Q: The target is L-2,4-diaminobutyric acid acetyltransferase.

Target sequence: MMNDVITLHKPKAEDGMDLFELVERCPPLDPNSSYCNLLHCSHFAETGVAATCNNRLVGFVSGYLKPSTSDVWFVWQVAVDAEARGCGLAKRMLKSVLERQNLTNVKYIETTITLDNKASWGLFKSLAKELNAAIEEEPFFDEQKHFKGKHNTEYLVRIGPFS

Starting binder: MSPEARRLFDSLSERQQEYVLVIMAAEAAAGLGDEWLWWILALVAGRGPNPAWYRYAADEVAKHLDPEEAERLRRRVEEALAR

The two are predicted to dock like this:
Amino acid sequence: MMNDVITLHKPKAEDGMDLFELVERCPPLDPNSSYCNLLHCSHFAETGVAATCNNRLVGFVSGYLKPSTSDVWFVWQVAVDAEARGCGLAKRMLKSVLERQNLTNVKYIETTITLDNKASWGLFKSLAKELNAAIEEEPFFDEQKHFKGKHNTEYLVRIGPFS
Amino acid sequence: MSPEARRLFDSLSERQQEYVLVIMAAEAAAGLGDEWLWWILALVAGRGPNPAWYRYAADEVAKHLDPEEAERLRRRVEEALAR
């Protein structure tokens, strides 16, 4: 346990391939294009975080501040390697980003969660409780009820306001 | 458009490119800036073909338009999705 230190750091462009491989090791996650992963390690690096253990990427949070309304942090993905699960890494990563100076004006978090993703619901409900903030959700594709019946129900989730 | 943004745009299907261009034309006319370009492209490329994401992007841009331009943008997005 003491030999398995997980270090958080801002993403770097060099992390892009490692992020691609991490997402591949997390099969429920939809793969992004390789270029989209590189953006989260460059253009959006200031609003994301990488977690490294024994020189291996084991966690990543990607997100961005909404343009012109910098009080909302939109979280794209939270990826945690199976070997790093069960120790609160996902919430630790989210909180580390929220504590940065460039997010001091953030009052809301937004993300999307599929109905059956119990781990993500638990994570964000726990985070909202720690932030002493409301958590609300709305169906994201409700007008798509006529869509073939094969898609997962997805919700736009909003946490806030918080101080 | 930067080389990075162009590569991302080129990775989209022709239908996705059409939807993105409708939203970008309104964003550019309003003078909202390059941050919006990156946000729209990342959203569309990262979330896939679900039309709800195009409506979401358009609604966020529309919040920064006057009411007539916002309605025009929403109408154009719906017309593009219907084709």
């Amino acid at each position: 346990m003491m030999n398995d230190v997980i270090t958080l750091h801002k993403p770097k462009a060099e992390d892009g391939m490692d992020l691609f491989e991490l997402v591949e090791r997390c099969p429920p996650l939809d793969p992004n294009s390789s270029y989209c992963n590189l953006l989260h390690c460059s253009h959006f690096a200031e609003t994301g975080v990488a977690a490294t253990c024994n020189n291996r990427l084991v966690g990543f949070v990607s997100g961005y501040l909404k343009p012109s309304t910098s009080d909302v942090w939109f979280v794209w993905q939270v990826a945690v390697d199976a070997e790093a699960r069960g120790c609160g890494l996902a919430k630790r990563m989210l909180k580390s980003v929220l504590e940065r100076q460039n997010l001091t004006n953030v009052k809301y978090i937004e993300t999307t969660i599929t109905l059956d993703n119990k781990a993500s619901w638990g994570l964000f409900k726990s985070l909202a409780k720690e932030l002493n903030a409301a958590i609300e959700e709305e169906p994201f594709f409700d007008e798509q009820k006529h869509f073939k019946g094969k898609h997962n129900t997805e919700y736009l989730v909003r946490i806030g306001p918080f101080s | 458009m930067s080389p990075e943004a162009r590569r991302l745009f080129d990775s989209l299907s022709e239908r996705q490119q059409e939807y993105v261009l409708v939203i970008m034309a309104a964003e550019a006319a309003a003078g909202l800036g390059d941050e919006w370009l990156w946000w729209i492209l990342a959203l569309v490329a990262g979330r896939g073909p679900n039309p709800a994401w195009y409506r979401y992007a358009a609604d966020e841009v529309a919040k920064h338009l006057d009411p007539e331009e916002a309605e025009r943008l929403r109408r154009r997005v719906e017309e593009a999705l219907a084709r």

A: All structures and binding outcomes here are computed predictions, not measurements.

Q: Do E to V at binder position 4, W to H at 38 and H to N at 64 together make predicted binding better or worse?

A: Worse, with no reliable placement on the target. The binder's W38 packs against target L39 and H43, and the smaller histidine may cover them poorly. Binder E4 has a backbone hydrogen bond to target Y35 and H64 only grazes the target, but the substitutions' effects cannot be separated.

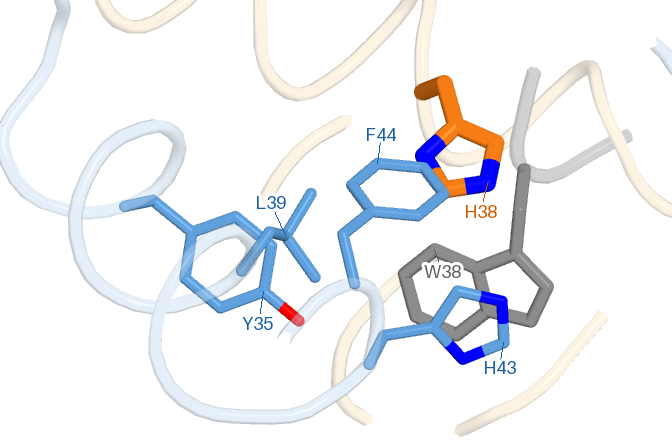
W38H overlaid on the earlier pose near target L39 and H43, with the old side chain gray, the new orange and target residues blue. The close-ups each come from a single predicted structure, whose polar contacts are dashed; the text goes by what most predictions agree on, which may be fewer bonds.

Q: I need at least the reference's predicted binding. Do E to M at 4 and E to K at 35 clear that bar?

A: No, they fall short, and the pose is uncertain. Both remove negative charges, one near target Y35 and one against target P67. Charge may matter, though those contacts do not show how.

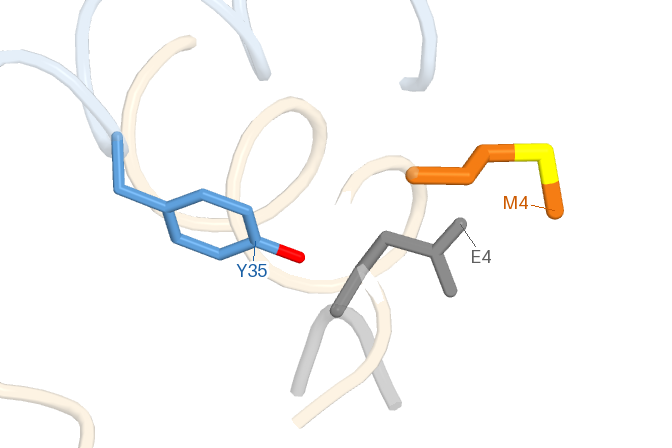
E4M overlaid on the earlier pose beside target Y35.

Q: Are R to L at 55 and E to Y at 60 predicted to strengthen or weaken binding?

A: To weaken it, leaving no dependable pose. Binder R55 has no steady contact, while E60 forms a salt bridge with target K66 that neutral tyrosine cannot make. That loss may contribute.

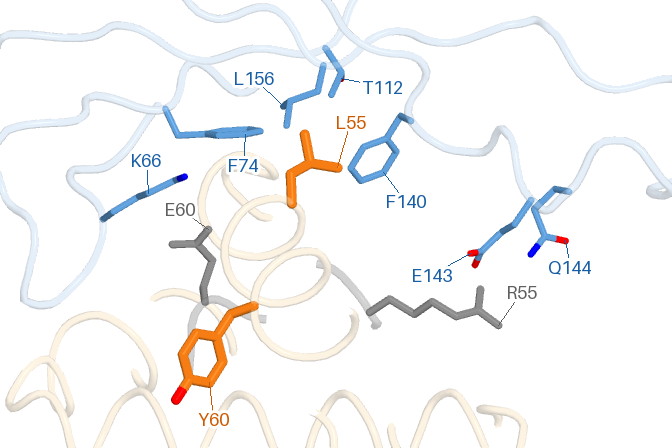
R55L and E60Y overlaid on the earlier pose near target K66 and F140.

Q: Verdict on S to H at 11 with A to L at 42?

A: Predicted beneficial, so this becomes the reference. On the binder's first helix, H11 packs against and hydrogen bonds to target Y35, where serine had no steady contact. On its third, alanine reached only target F44, whereas L42 also meets L39, H40, Y64 and W76. Leucine plausibly fills a hydrophobic pocket, though either substitution may drive the gain.

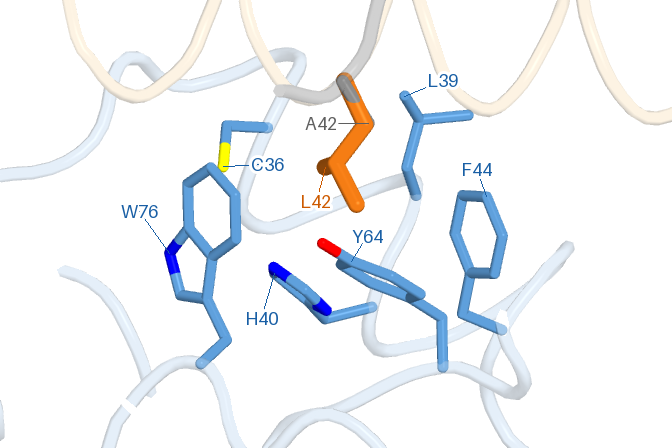
A42L among target L39, H40, F44, Y64 and W76.

Q: Tell me whether R to K at 47 with Y to R at 56 should bind better or worse.

A: Worse, and the model cannot place it reliably. The binder's loop residue R47 packs on target W76 and hydrogen bonds to its backbone, while Y56 packs on target F140 and bonds to K66. Lysine offers fewer hydrogen bond donors, and arginine at 56 may be repelled by K66.

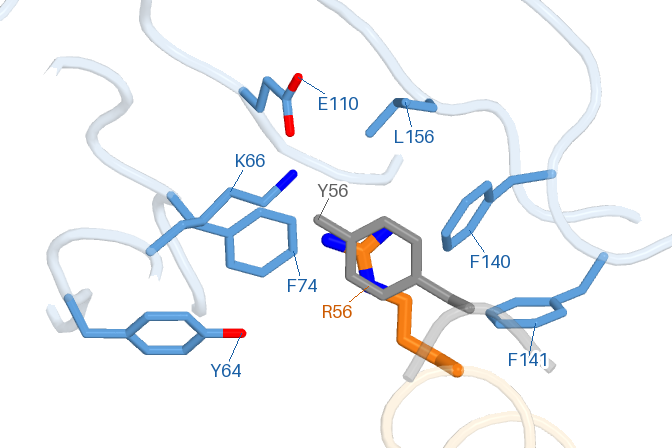
Y56R near target K66 and F140.

Q: Do W to H at 53 and Y to H at 56 at least match the reference?

A: No, they are predicted to fall short, with an uncertain pose. These residues on the binder's fourth helix share target F140, and W53 also covers F74 and T112. Smaller, more polar rings probably suit this aromatic surface less well.

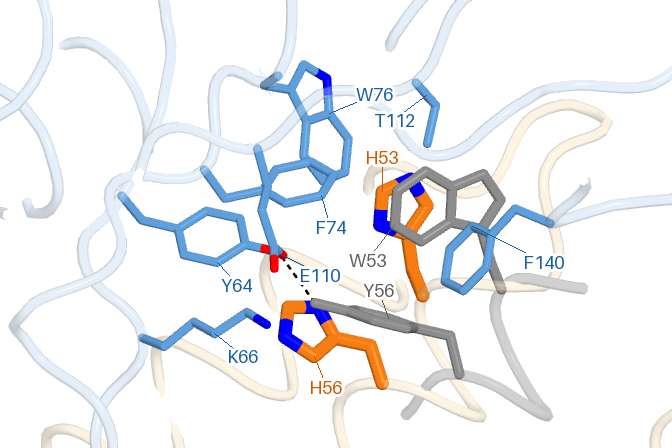
W53H and Y56H near target F74, T112 and F140.

Q: Are L to I at 8 and N to Q at 50 expected to strengthen or weaken binding?

A: To strengthen it, and both carry forward. Binder I8 keeps target L39 but loses Y35. The longer Q50 reaches target F147, where asparagine had no steady partner, which may help. Elsewhere, binder E35 gains a hydrogen bond to target H43, and E60 loses its salt bridge, so that bridge looks dispensable.

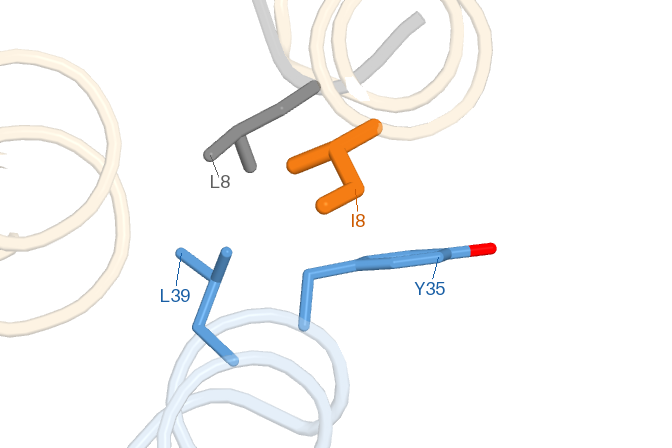
L8I beside target Y35 and L39.

Q: Verdict on I to F at 8, L to F at 41 and L to M at 42?

A: Neutral in the prediction, so the reference stays. Binder F8 adds target Y35, M42 keeps leucine's partners and adds target C36, and position 41 still only brushes the target. Hydrogen bonds to target Y35 and H43 disappear while others form, so gains and losses may cancel.

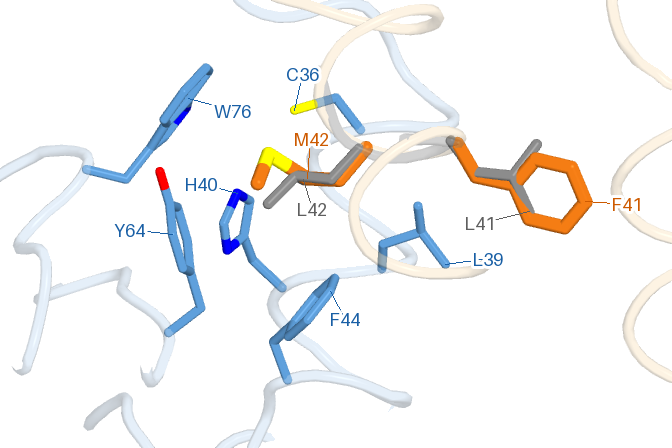
L42M and L41F near target C36, L39 and F44.

Q: Do W to Y at 38, A to S at 45 and R to K at 47 leave predicted binding better or worse?

A: Far worse, without a trustworthy pose. In the reference, W38 spans target L39, H43 and F44, A45 sits against target C36, and R47 lies on target W76. A smaller ring, an added hydroxyl or the loss of arginine's flat tip could each disturb that packing.

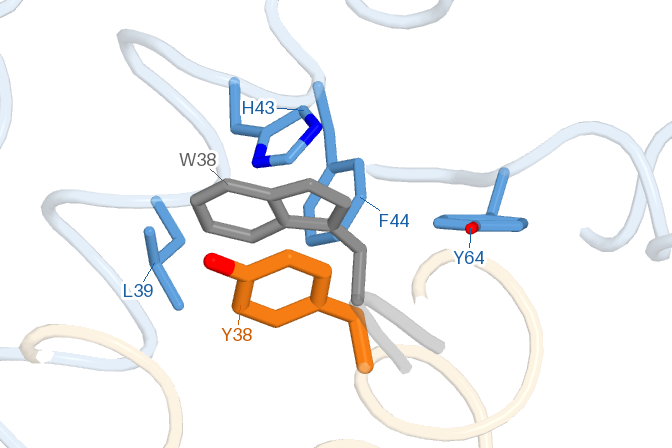
W38Y near target L39, H43 and F44.

Q: Do A to L at 45, G to A at 46 and E to F at 60 meet the reference's standard?

A: No, they are predicted to fall far short, with no settled placement. Binder A45 hydrogen bonds through its backbone to target S33, and G46 lies close by, so larger side chains may crowd this stretch. Binder E60 hardly reaches the target.

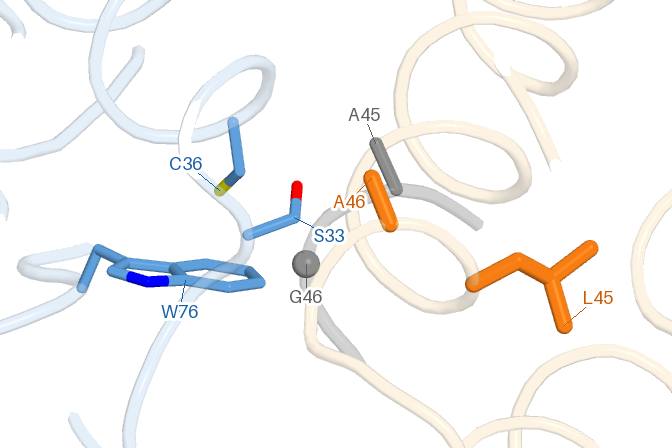
G46A and A45L near target S33, C36 and W76.

Q: Are A to R at 45 and A to E at 52 predicted to strengthen or weaken binding?

A: To weaken it greatly, and the pose is unreliable. Binder A45 nestles against target C36, and A52 against target F141 and H146. Long, charged side chains probably fit badly at such close contacts.

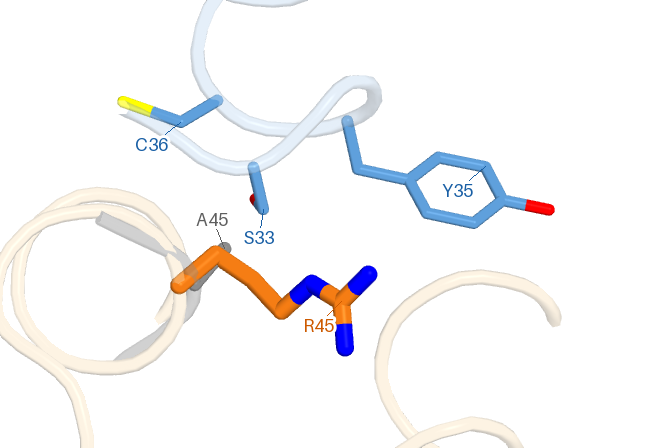
A45R near target S33, Y35 and C36.

Q: Verdict on A to R at 28, I to T at 40 and A to R at 82?

A: Predicted to be highly beneficial, making this the reference. None of these positions touches the target steadily, before or after, so their contacts do not explain the gain. An indirect effect through the binder's fold is possible: binder I8, L42 and A45 gain target L38, C36 and Y35 respectively, although hydrogen bonds to target Y35 and Y64 vanish.

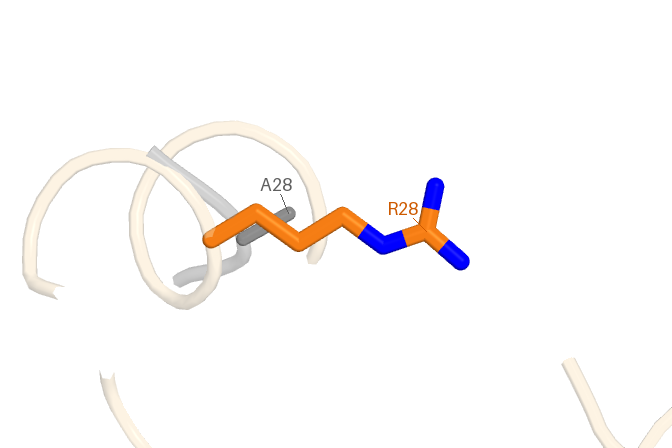
A28R, with no target residue close enough to draw.

Q: Tell me whether I to T at 8 with E to R at 35 should bind better or worse.

A: Worse. The smaller, polar T8 keeps target Y35 and L39 but loses L38. Binder R35 leaves target H43, glutamate's hydrogen bond partner, and bonds to the backbone of P67. The new bond apparently does not repay the losses.

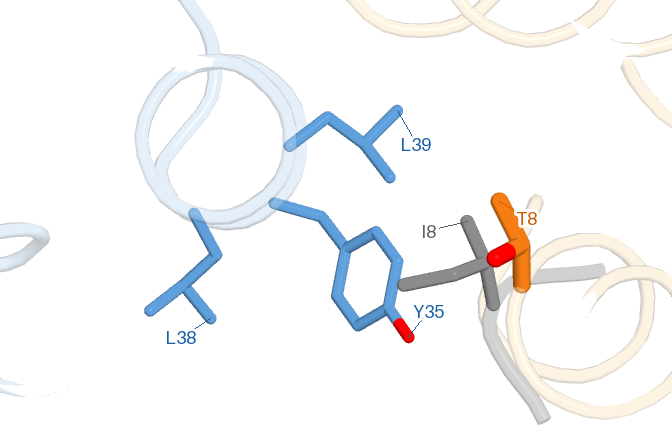
I8T beside target Y35, L38 and L39.

Q: Do H to S at 11 and R to K at 47 keep up with the reference?

A: No, predicted binding falls far short. Binder S11 still packs on target Y35. R47, however, contacts target D30, N32 and W76 and hydrogen bonds to T112 and the W76 backbone, while lysine keeps only the W76 packing. That points to arginine's branched tip, though this substitution is not isolated.

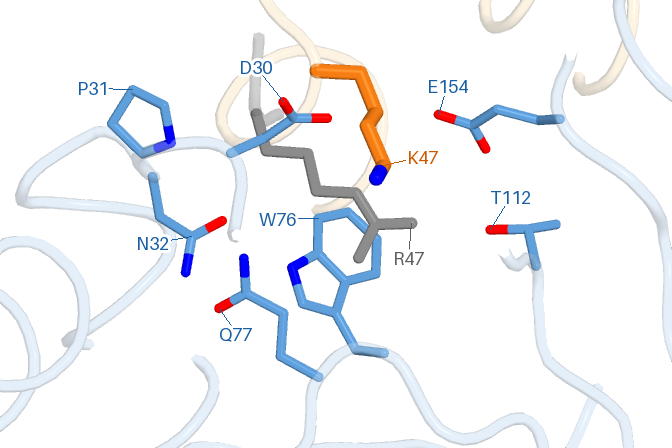
R47K near target D30, N32, W76 and T112.

Q: Are G to Y at 46, Q to F at 50 and E to D at 60 expected to strengthen or weaken binding?

A: To weaken it greatly. Binder Y46 packs on target C36 but loses glycine's backbone hydrogen bond to S33. F50 adds target F141 to F147, and D60 touches target S68. The extra packing may not compensate for disturbing the loop.

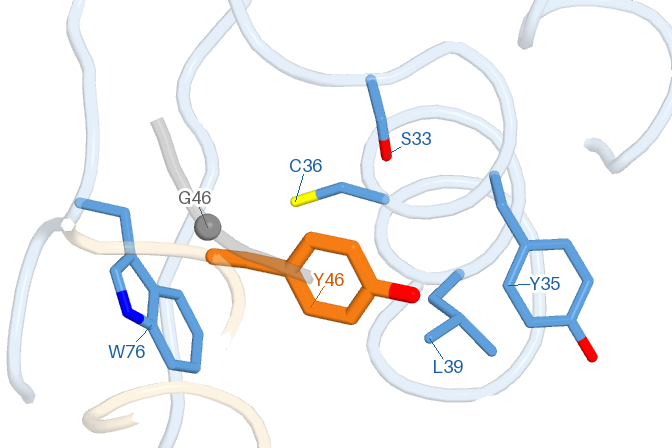
G46Y near target S33 and C36.

Q: Verdict on E to K at 35 with L to E at 42?

A: Predicted to be highly detrimental, with no credible pose. Glutamate at 42 would bury a charge where leucine meets target C36, L39, H40, F44 and Y64, which is probably costly. Lysine also replaces the glutamate that bonds to target H43.

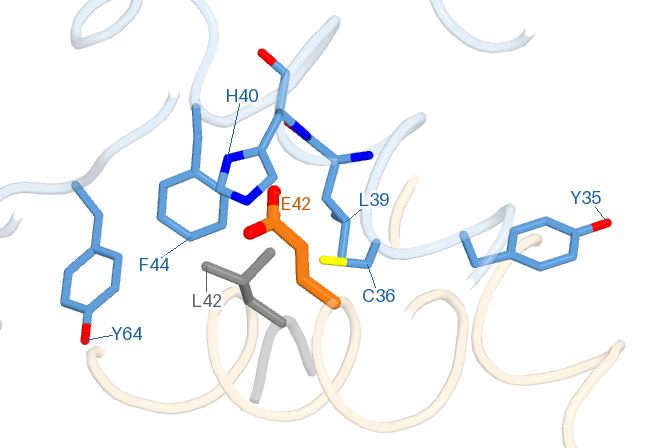
L42E overlaid on the earlier pose among target L39, F44 and Y64.

Q: Do E to D at 35 and L to Q at 41 leave predicted binding better or worse?

A: Far worse, and the placement is uncertain. Aspartate keeps the charge but may be too short to reach target H43. Binder L41 only skims target L39, so any harm from glutamine may act through the fold.

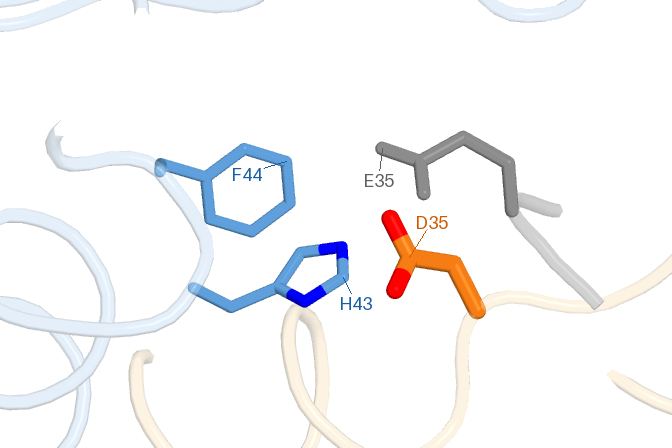
E35D overlaid on the earlier pose near target H43 and F44.

Q: Which candidate is best overall?

A: The one adding R28, T40 and R82 to the earlier H11, L42, I8 and Q50. It is predicted to bind far better than the starting binder, with a confidently modelled interface.

Final binder: MSPEARRIFDHLSERQQEYVLVIMAAERAAGLGDEWLWWTLLLVAGRGPQPAWYRYAADEVAKHLDPEEAERLRRRVEEALRR

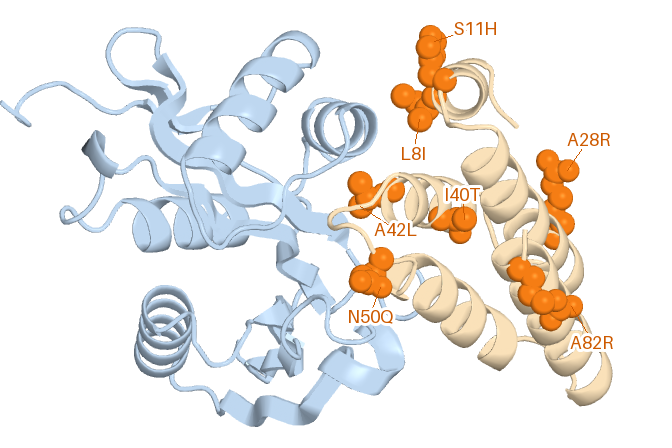
The final complex, target pale blue and binder pale orange, with side chains that differ from the start as orange spheres.

Q: What does this target want from a binder?

A: The predictions favor hydrophobic side chains at binder positions 8 and 42, against target L39 and its neighbors, with histidine at 11 on target Y35. They favor large aromatics at 38, on target H43 and F44, and at 53 and 56, on target F140 and F141. Binder W36 and W39, never varied, cover target P67.

They also favor small residues at 45, 46 and 52, glutamate at 35 for target H43, arginine at 47 for target W76 and T112, and glutamine at 50 for target F147. They disfavor charge at 42 or 52, bulk at 45 or 46, lysine at 47 and smaller rings at 38, 53 or 56. Every candidate combines substitutions, so each preference is an inference.